The target is a co-chaperone DjlA N-terminal domain-containing protein from Alphaproteobacteria.

Target sequence: MPDRTTLSPEDALVAIMVAVSVSDEAIQTSELVKIHGLVNNLPVFADYDADHLKTMATLVFDLFEEEDGLDALFGLVEQALPDRLYETAYALACDVAAADGRLDQIELRFLMELRYALDIDRLAAAAIERGARARHMTL

Starting minibinder sequence: NSASNLSSPQKRLYLIIVILIVKKARKRIRRAGGKLSPEERKEIKREVEKAFDEAEKEIKKLE

Structure prediction before any mutation:
């Protein structure tokens, strides 16, 4: 088995959300708002095992330090998720990226690569992105 | 053995700390600009994994 990691669908969603959260290297107040929004609004984290979270965070760390690691991560996610959840994964990634009301260039690049890897229709992706932006708009 | 069981609020705090640990380690590696040996990279990974464990222990004390 070339890939020793087998992901459950829940693991795949967590790994994507961790990956988008750590995709830039900033540790500032706005990033803490993004992480808090992720944690508080995603029920999967409420019941997720801490040992599985450690494993997913370690996997993401390892893959980001490899040249083709992001492609490898997206391959694991594609295999783990049934096709009907690809847009769900994209929507969760968009919500995490937009949690402070803004999308930076690193996060936009991440979302573009994810869309391509999961073969998400361009019109569907645009609708999901707009919805995420609308949910996180401030007055 | 249920030593690793965390409440839902504790799991949420742990996720925050885990993400911050990973971001700090990535920043350290990127600031080195490719000057880290494979051994130094392995040491940083061990530090990350140790930090995950320490954070879990500290969060359990908040019960």
């Amino acid at each position: 088995m070339p890939d020793r990691t087998t992901l459950s669908p829940e693991d795949a969603l967590v790994a994507i959300m961790v990956a988008v959260s750590v995709s830039d290297e900033a540790i500032q107040t706005s990033e803490l708002v993004k992480i808090h929004g992720l944690v508080n609004n995603l029920p999967v984290f409420a019941d997720y095992d801490a040992d599985h979270l450690k494993t997913m965070a370690t996997l993401v760390f390892d893959l980001f330090e490899e040249e083709d690691g992001l492609d490898a991560l997206f391959g694991l996610v594609e295999q783990a998720l049934p096709d009907r959840l690809y847009e769900t994964a994209y929507a969760l990634a968009c919500d995490v990226a937009a949690a402070d009301g803004r999308l930076d260039q690193i996060e936009l690049r991440f979302l573009m690569e994810l869309r391509y890897a999961l073969d998400i229709d361009r019109l569907a992706a645009a609708a999901i992105e707009r919805g995420a932006r609308a949910r996180h708009m401030t007055l | 053995n249920s030593a690793s069981n965390l409440s839902s609020p504790q799991k949420r705090l742990y996720l925050i700390i885990v993400i911050l640990i990973v971001k700090k380690a990535r920043k350290r590696i990127r600031r080195a600009g490719g000057k880290l040996s494979p051994e130094e990279r392995k040491e940083i990974k061990r530090e990350v994994e140790k930090a995950f464990d320490e954070a879990e222990k500290e969060i359990k004390k908040l019960e």

All structures and effects on binding described here are computed predictions, not measurements.

In the first trial, the binder's A25M variant loses on predicted affinity against the starting design, which remains the parent. A25, in the binder's first helix, rests against target F61. Methionine reaches no further residue, while binder K45 loses its own contact with F61, so the longer side chain may crowd that ring.

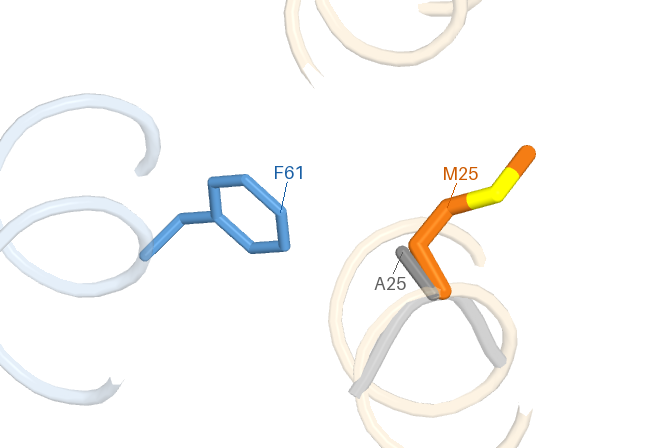
A25M beside target F61, with the old side chain in gray, the new one in orange and the target in blue. Only one of the repeated predictions is pictured each time, with dashes for its possible hydrogen bonds; some don't hold up in repeat predictions, and the text doesn't count them.

Here L6A, K27V, E49K and F52Y are examined together. Predicted binding is greatly diminished, and no reliable complex emerges. Binder L6, K27 and E49 only graze the target, whereas F52, in the second helix, lies against target K54, A57 and T58. Tyrosine's hydroxyl may fit poorly there, although the four swaps cannot be separated.

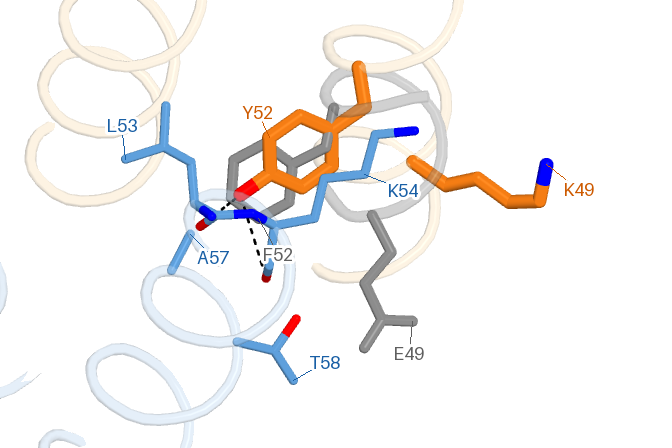
F52Y and E49K with target L53, K54, A57 and T58.

Following K23L, the target is predicted to be bound far worse than by the parent, with no dependable placement of the binder. Binder K23 reaches from the first helix toward a target loop, hydrogen bonding to the backbone of S21, D24 and A26 and forming salt bridges with D24 and E31. Leucine can do neither, which suggests that this charged network anchors the complex.

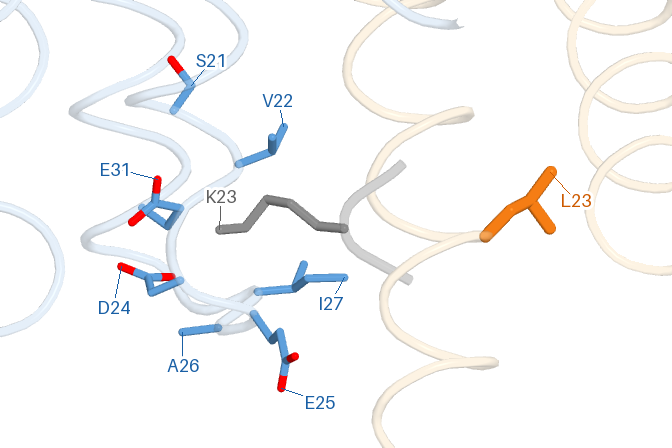
K23L laid onto the parent's pose, with target S21, D24, A26 and E31.

With the parent as the baseline, R12I, L15M, I19F and K23H sharply lower predicted affinity and leave the binding mode uncertain. Binder R12 and L15 both contact target V39, and I19 fits against target S21 and I35, where a ring may be too bulky. Histidine, short and mostly neutral, is unlikely to reproduce the K23 network, but any of the swaps could contribute.

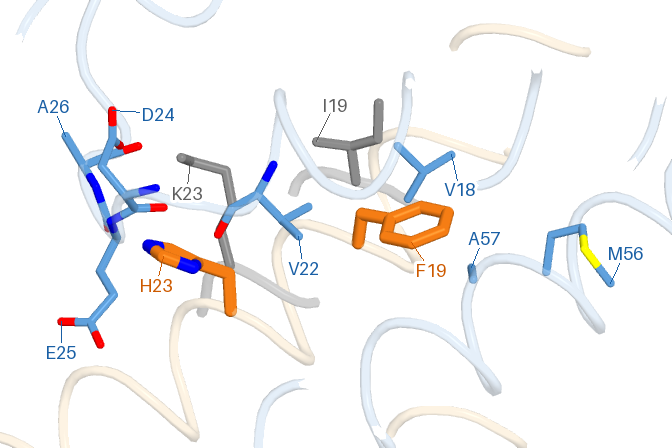
K23H and I19F laid onto the parent's pose, with target V18, V22, D24 and A26.

Against the parent, the variant carrying S4R, S8Y, I19L and K23N loses heavily on predicted affinity and yields no credible complex. Binder S4 and S8 have little or no target contact, and leucine keeps position 19 hydrophobic while changing its shape. Asparagine can donate hydrogen bonds but lacks lysine's reach and charge, making position 23 a plausible, unproven cause.

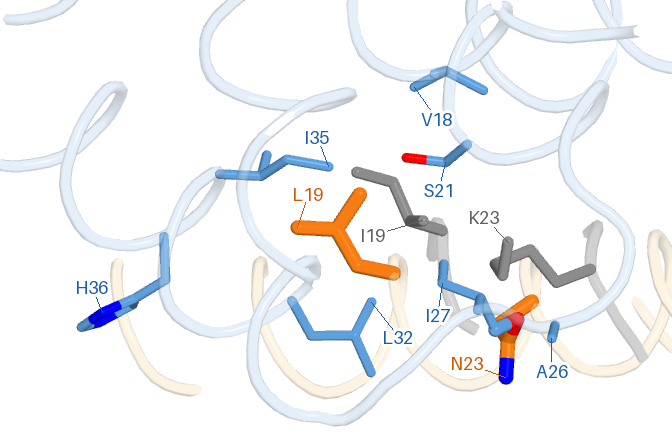
K23N and I19L with target S21, A26, I27 and I35.

The next trial examines K45A and F52A. Predicted binding is much diminished, and the binder cannot be placed reliably. Binder K45 lies against target F61 and pairs with D62, while F52 covers target K54, A57 and T58. Two alanines probably remove much of the second helix's grip, though each one's share is unknown.

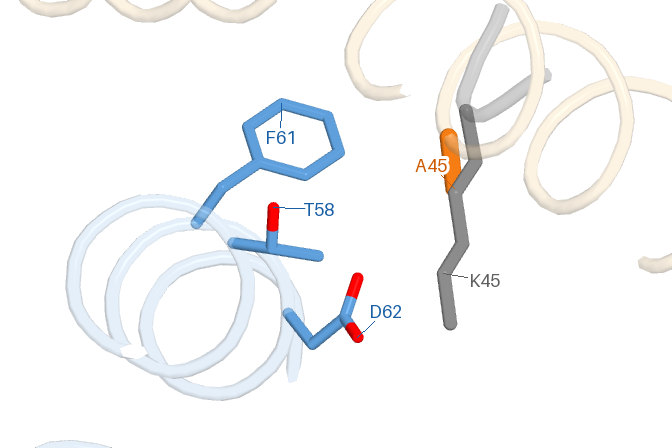
K45A with target T58, F61 and D62.

After L15Q, V22L, A25G and F52I, the target is expected to be bound far more weakly than by the parent, and no convincing arrangement is found. Glutamine brings a polar group to where binder L15 meets target V39 and L53. The swaps at 22 and 25 alter two contacts with target F61, glycine tends to weaken helices, and isoleucine reshapes the contact at 52. No single swap can be blamed.

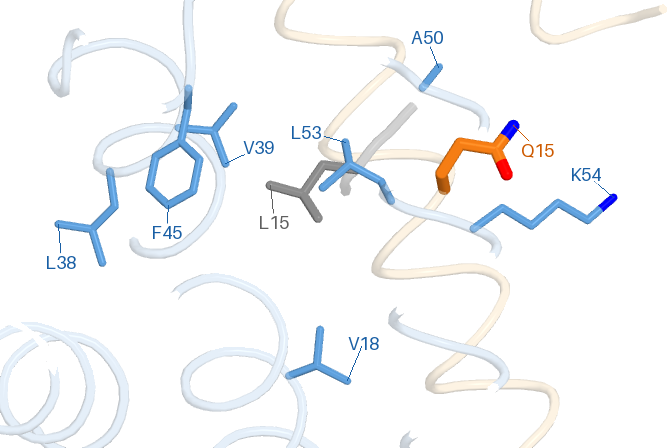
L15Q with target L38, V39, F45 and L53.

Relative to the parent, Y14I alone greatly lowers predicted affinity, leaving no trustworthy model of the complex. Binder Y14, in the first helix, lies over target A50 and L53. Isoleucine is hydrophobic too, so the loss suggests that the ring's reach or flat shape matters.

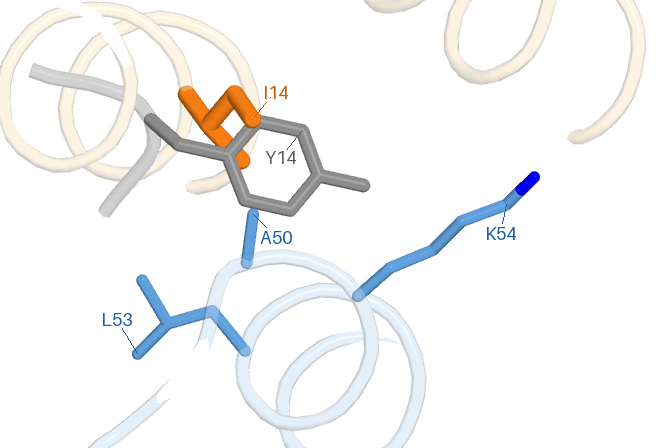
Y14I with target A50, L53 and K54.

Against the parent, the F52M variant wins on predicted affinity and becomes the new parent. Methionine keeps the contacts with target K54 and A57 but gives up T58, and binder K11 gains a hydrogen bond to the backbone of target A46. A flexible, unbranched hydrophobic chain may let the binder settle better than the rigid ring does.

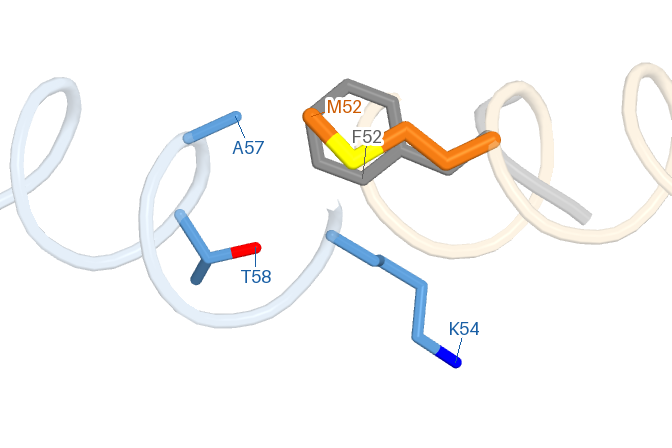
F52M with target K54, A57 and T58.

Here A3Y, L15Y, I16Y and E56M are examined. Predicted binding is diminished, and the parent is kept. Binder Y3 gains contact with target D51, and M56 removes a negative charge near that same aspartate. However, position 15 trades target L38 and F45 for H36, and position 16 moves from target I35 to L32. The two adjacent tyrosines may suit this hydrophobic surface less well than the aliphatic residues, but their effect is not isolated.

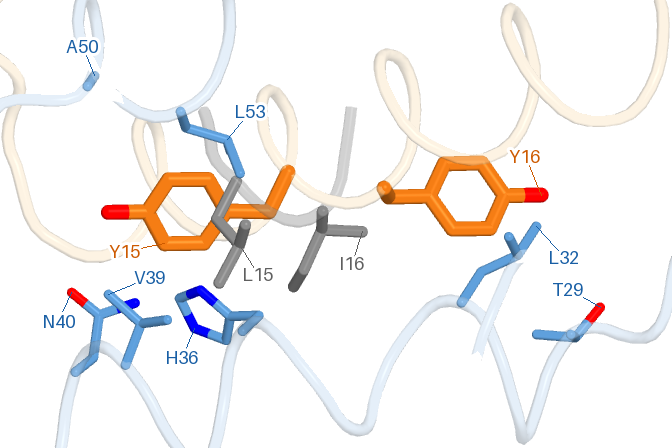
L15Y and I16Y with target L32, H36, V39 and L53.

Following S8N and R12A, the target is predicted to be bound better than by the parent, and both swaps are carried forward. Binder N8 lightly brushes target V39, N40, F45 and A46, where serine only grazed A46. A12 meets target H36 as well as V39, and binder I19 gains target V18, although K23 loses its salt bridge with target E31. Removing the long arginine may allow a closer approach, but the gain belongs to the pair.

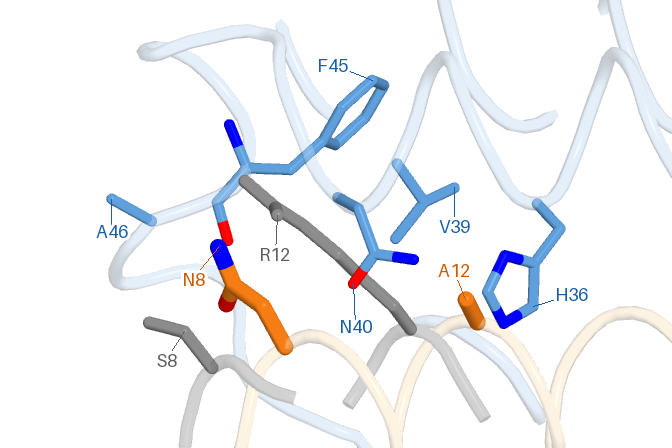
R12A and S8N with target H36, V39, N40, F45 and A46.

With the parent as the baseline, M52D drastically lowers predicted affinity, and no reliable binding mode remains. Binder M52 lies against target K54 and A57. Aspartate might seem a partner for the lysine, but it is short and costly to bury, so this site appears to need nonpolar contact more than charge pairing.

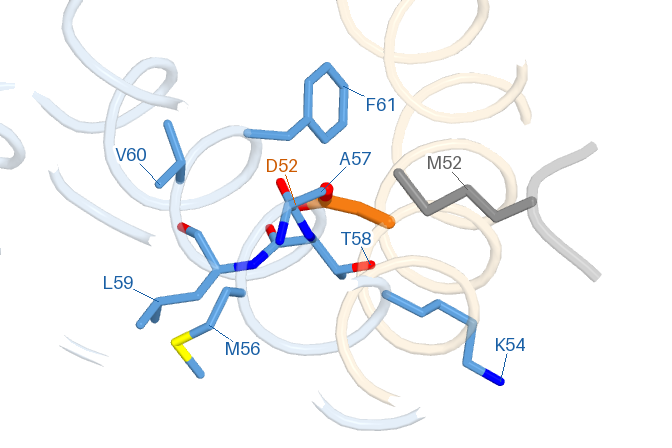
M52D laid onto the parent's pose, with target K54, A57 and T58.

Against the parent, the A12N variant roughly ties on predicted affinity and is not adopted. Asparagine retains target V39 but loses H36. Elsewhere, binder L15 regains target F45 and K23 regains target I27 and its bridge to E31, while I19 loses target V18. These shifts may offset each other, and position 12 seems to tolerate a small polar residue.

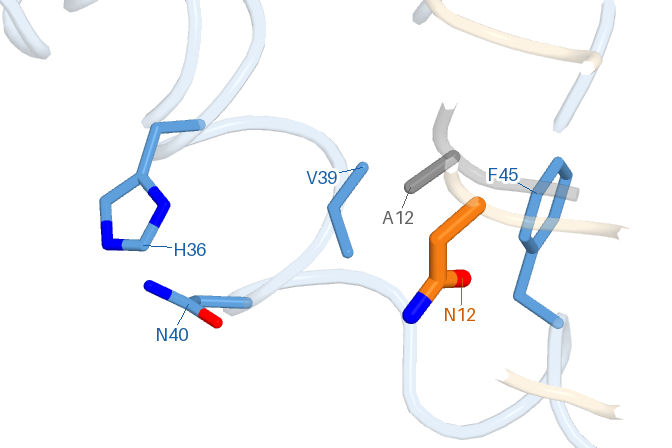
A12N with target H36, V39, N40 and F45.

This trial examines K11S, L15N, K23R and I29K. Predicted binding is severely diminished, with no dependable complex. Serine is probably too short to replace the hydrogen bonds from binder K11 to the backbone of target F45, A46 and Y48. Polar side chains also replace L15, against target I35 and L53, and I29, against target F61 and E65. Arginine preserves the charge at 23 in a bulkier group, but this combination cannot show whether it is tolerated.

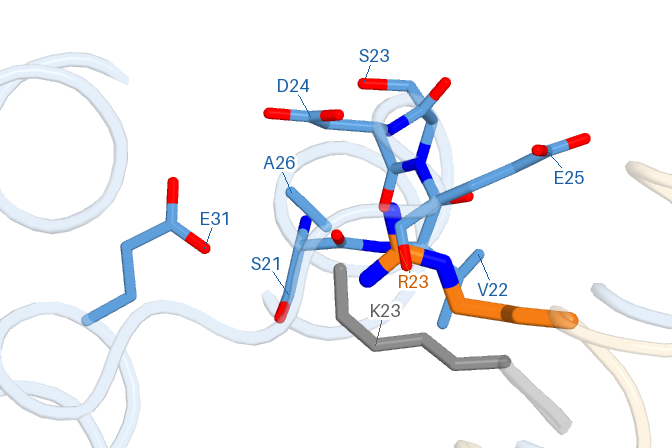
K23R laid onto the parent's pose, with target S21, D24, A26 and E31.

After N1S, S2P, R26L and E49L, the target is expected to be bound better than by the parent, and this variant takes its place. Binder positions 1 and 2 make no steady target contact before or after. L26 gives up arginine's hydrogen bond to the backbone of target V22 and instead presses against that residue, keeping F61 and F64. L49 rests on target T58, which glutamate only grazed. Binder V22 also gains target A57, while binder R41 loses its salt bridge with target E65. Added nonpolar contact is the likely benefit, though neither leucine is tested alone.

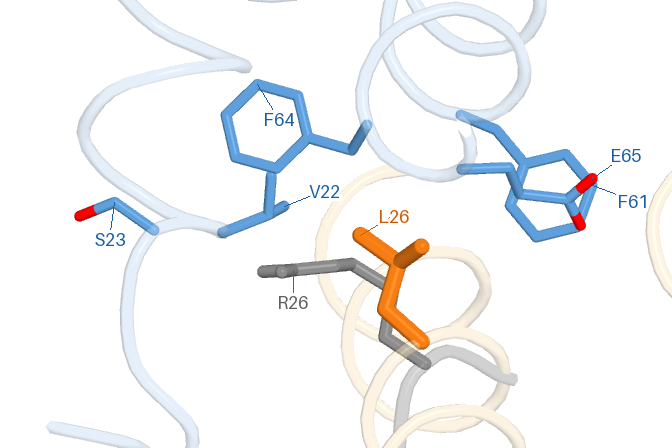
R26L with target V22, F61 and F64.

Relative to the parent, K27R and S37T keep predicted affinity near baseline and are not retained. Binder R27 contacts target E25 and hydrogen bonds to its backbone, where lysine hardly reached it. Position 37, in the binder's connecting loop, stays clear of the target. The new bond may be too exposed to water to add much.

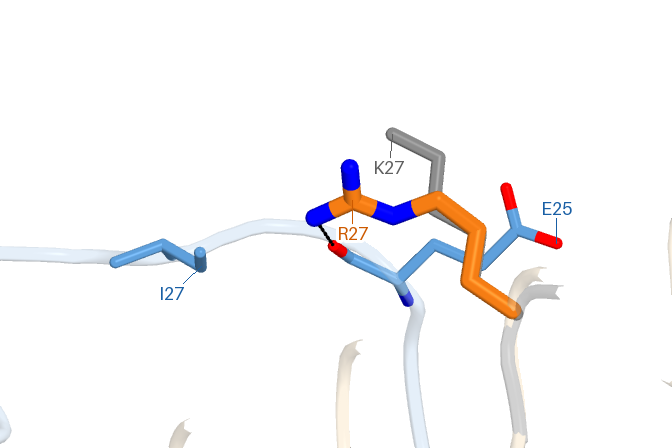
K27R with target E25 and I27.

Against the parent, the variant with Y14E, L26K, R30H and R31P loses badly on predicted affinity and gives no credible complex. Charges replace binder Y14, against target L53 and K54, and L26, against target V22, F61 and F64. Histidine probably forfeits the salt bridge from R30 to target E25, and proline may distort the end of the first helix. Arginine is accommodated at 26 in earlier parents, so positive charge there is unlikely to be the whole explanation.

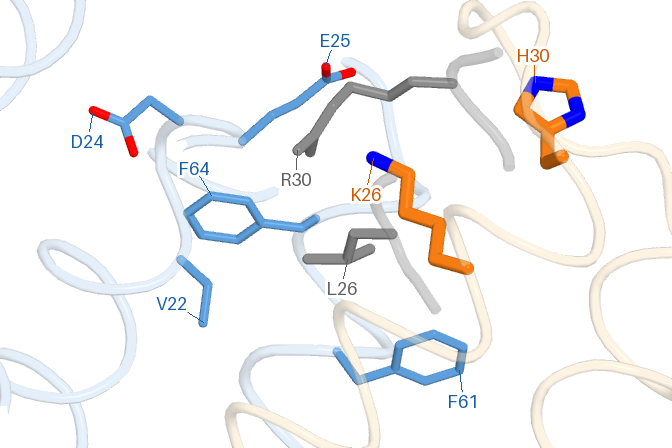
L26K and R30H laid onto the parent's pose, with target V22, E25, F61 and F64.

Here P9D and S37T are examined. Predicted binding is essentially unaffected, and the parent stands. Binder D9 hydrogen bonds to target N40, which proline only brushed, and T37 again makes no steady contact. Binder S1 gains a hydrogen bond to target D51 and N8 moves against target N40, while K11 loses target L53. These peripheral polar additions appear to bring little net benefit.

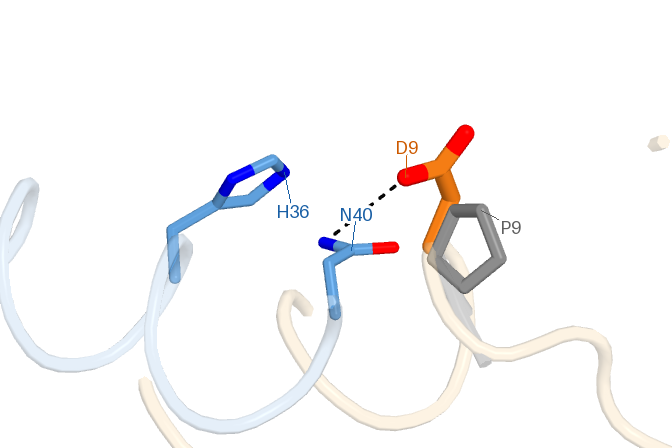
P9D with target H36 and N40.

The best design overall carries N1S, S2P, S8N, R12A, R26L, E49L and F52M. It is predicted to bind far better than the starting design, through a confidently modelled interface.

Final sequence: SPASNLSNPQKALYLIIVILIVKKALKRIRRAGGKLSPEERKEIKREVLKAMDEAEKEIKKLE

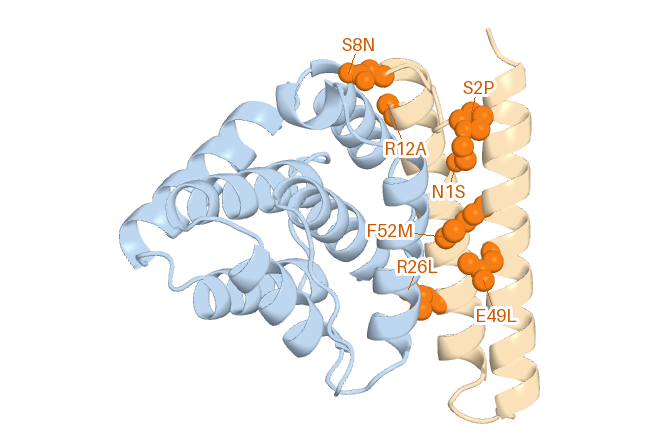
The final complex, with the target in pale blue, the binder in pale orange and side chains that differ from the start as orange spheres.

For this target, the predictions favor a largely hydrophobic first helix with lysines that reach into target loops. Binder K23 bonds to the backbone of target S21 and A26 and pairs with D24 and E31, and every variant replacing it fares far worse. K11 bonds to the backbone of target F45, A46 and Y48, though it is never tested alone. Between them, the models favor tyrosine at 14 over target L53 and K54, and aliphatic residues at 15, 16 and 19 against target L32, I35 and V18. Alanine or asparagine serves at 12.

Target F61 is surrounded by binder V22, A25, L26, I29, K45 and V48, with alanine preferred to methionine at 25. On the second helix, the predictions favor methionine at 52 against target K54 and A57, and the best design places leucine at 49 on target T58 and keeps K45 paired with target D62. They argue against losing the lysine at 23, replacing the ring at 14 with isoleucine, or putting aspartate at 52. Combinations that introduce polar or aromatic residues at 15 also fare poorly, and extra hydrogen bonds at the rim, from positions 9 or 27, offer no clear predicted gain.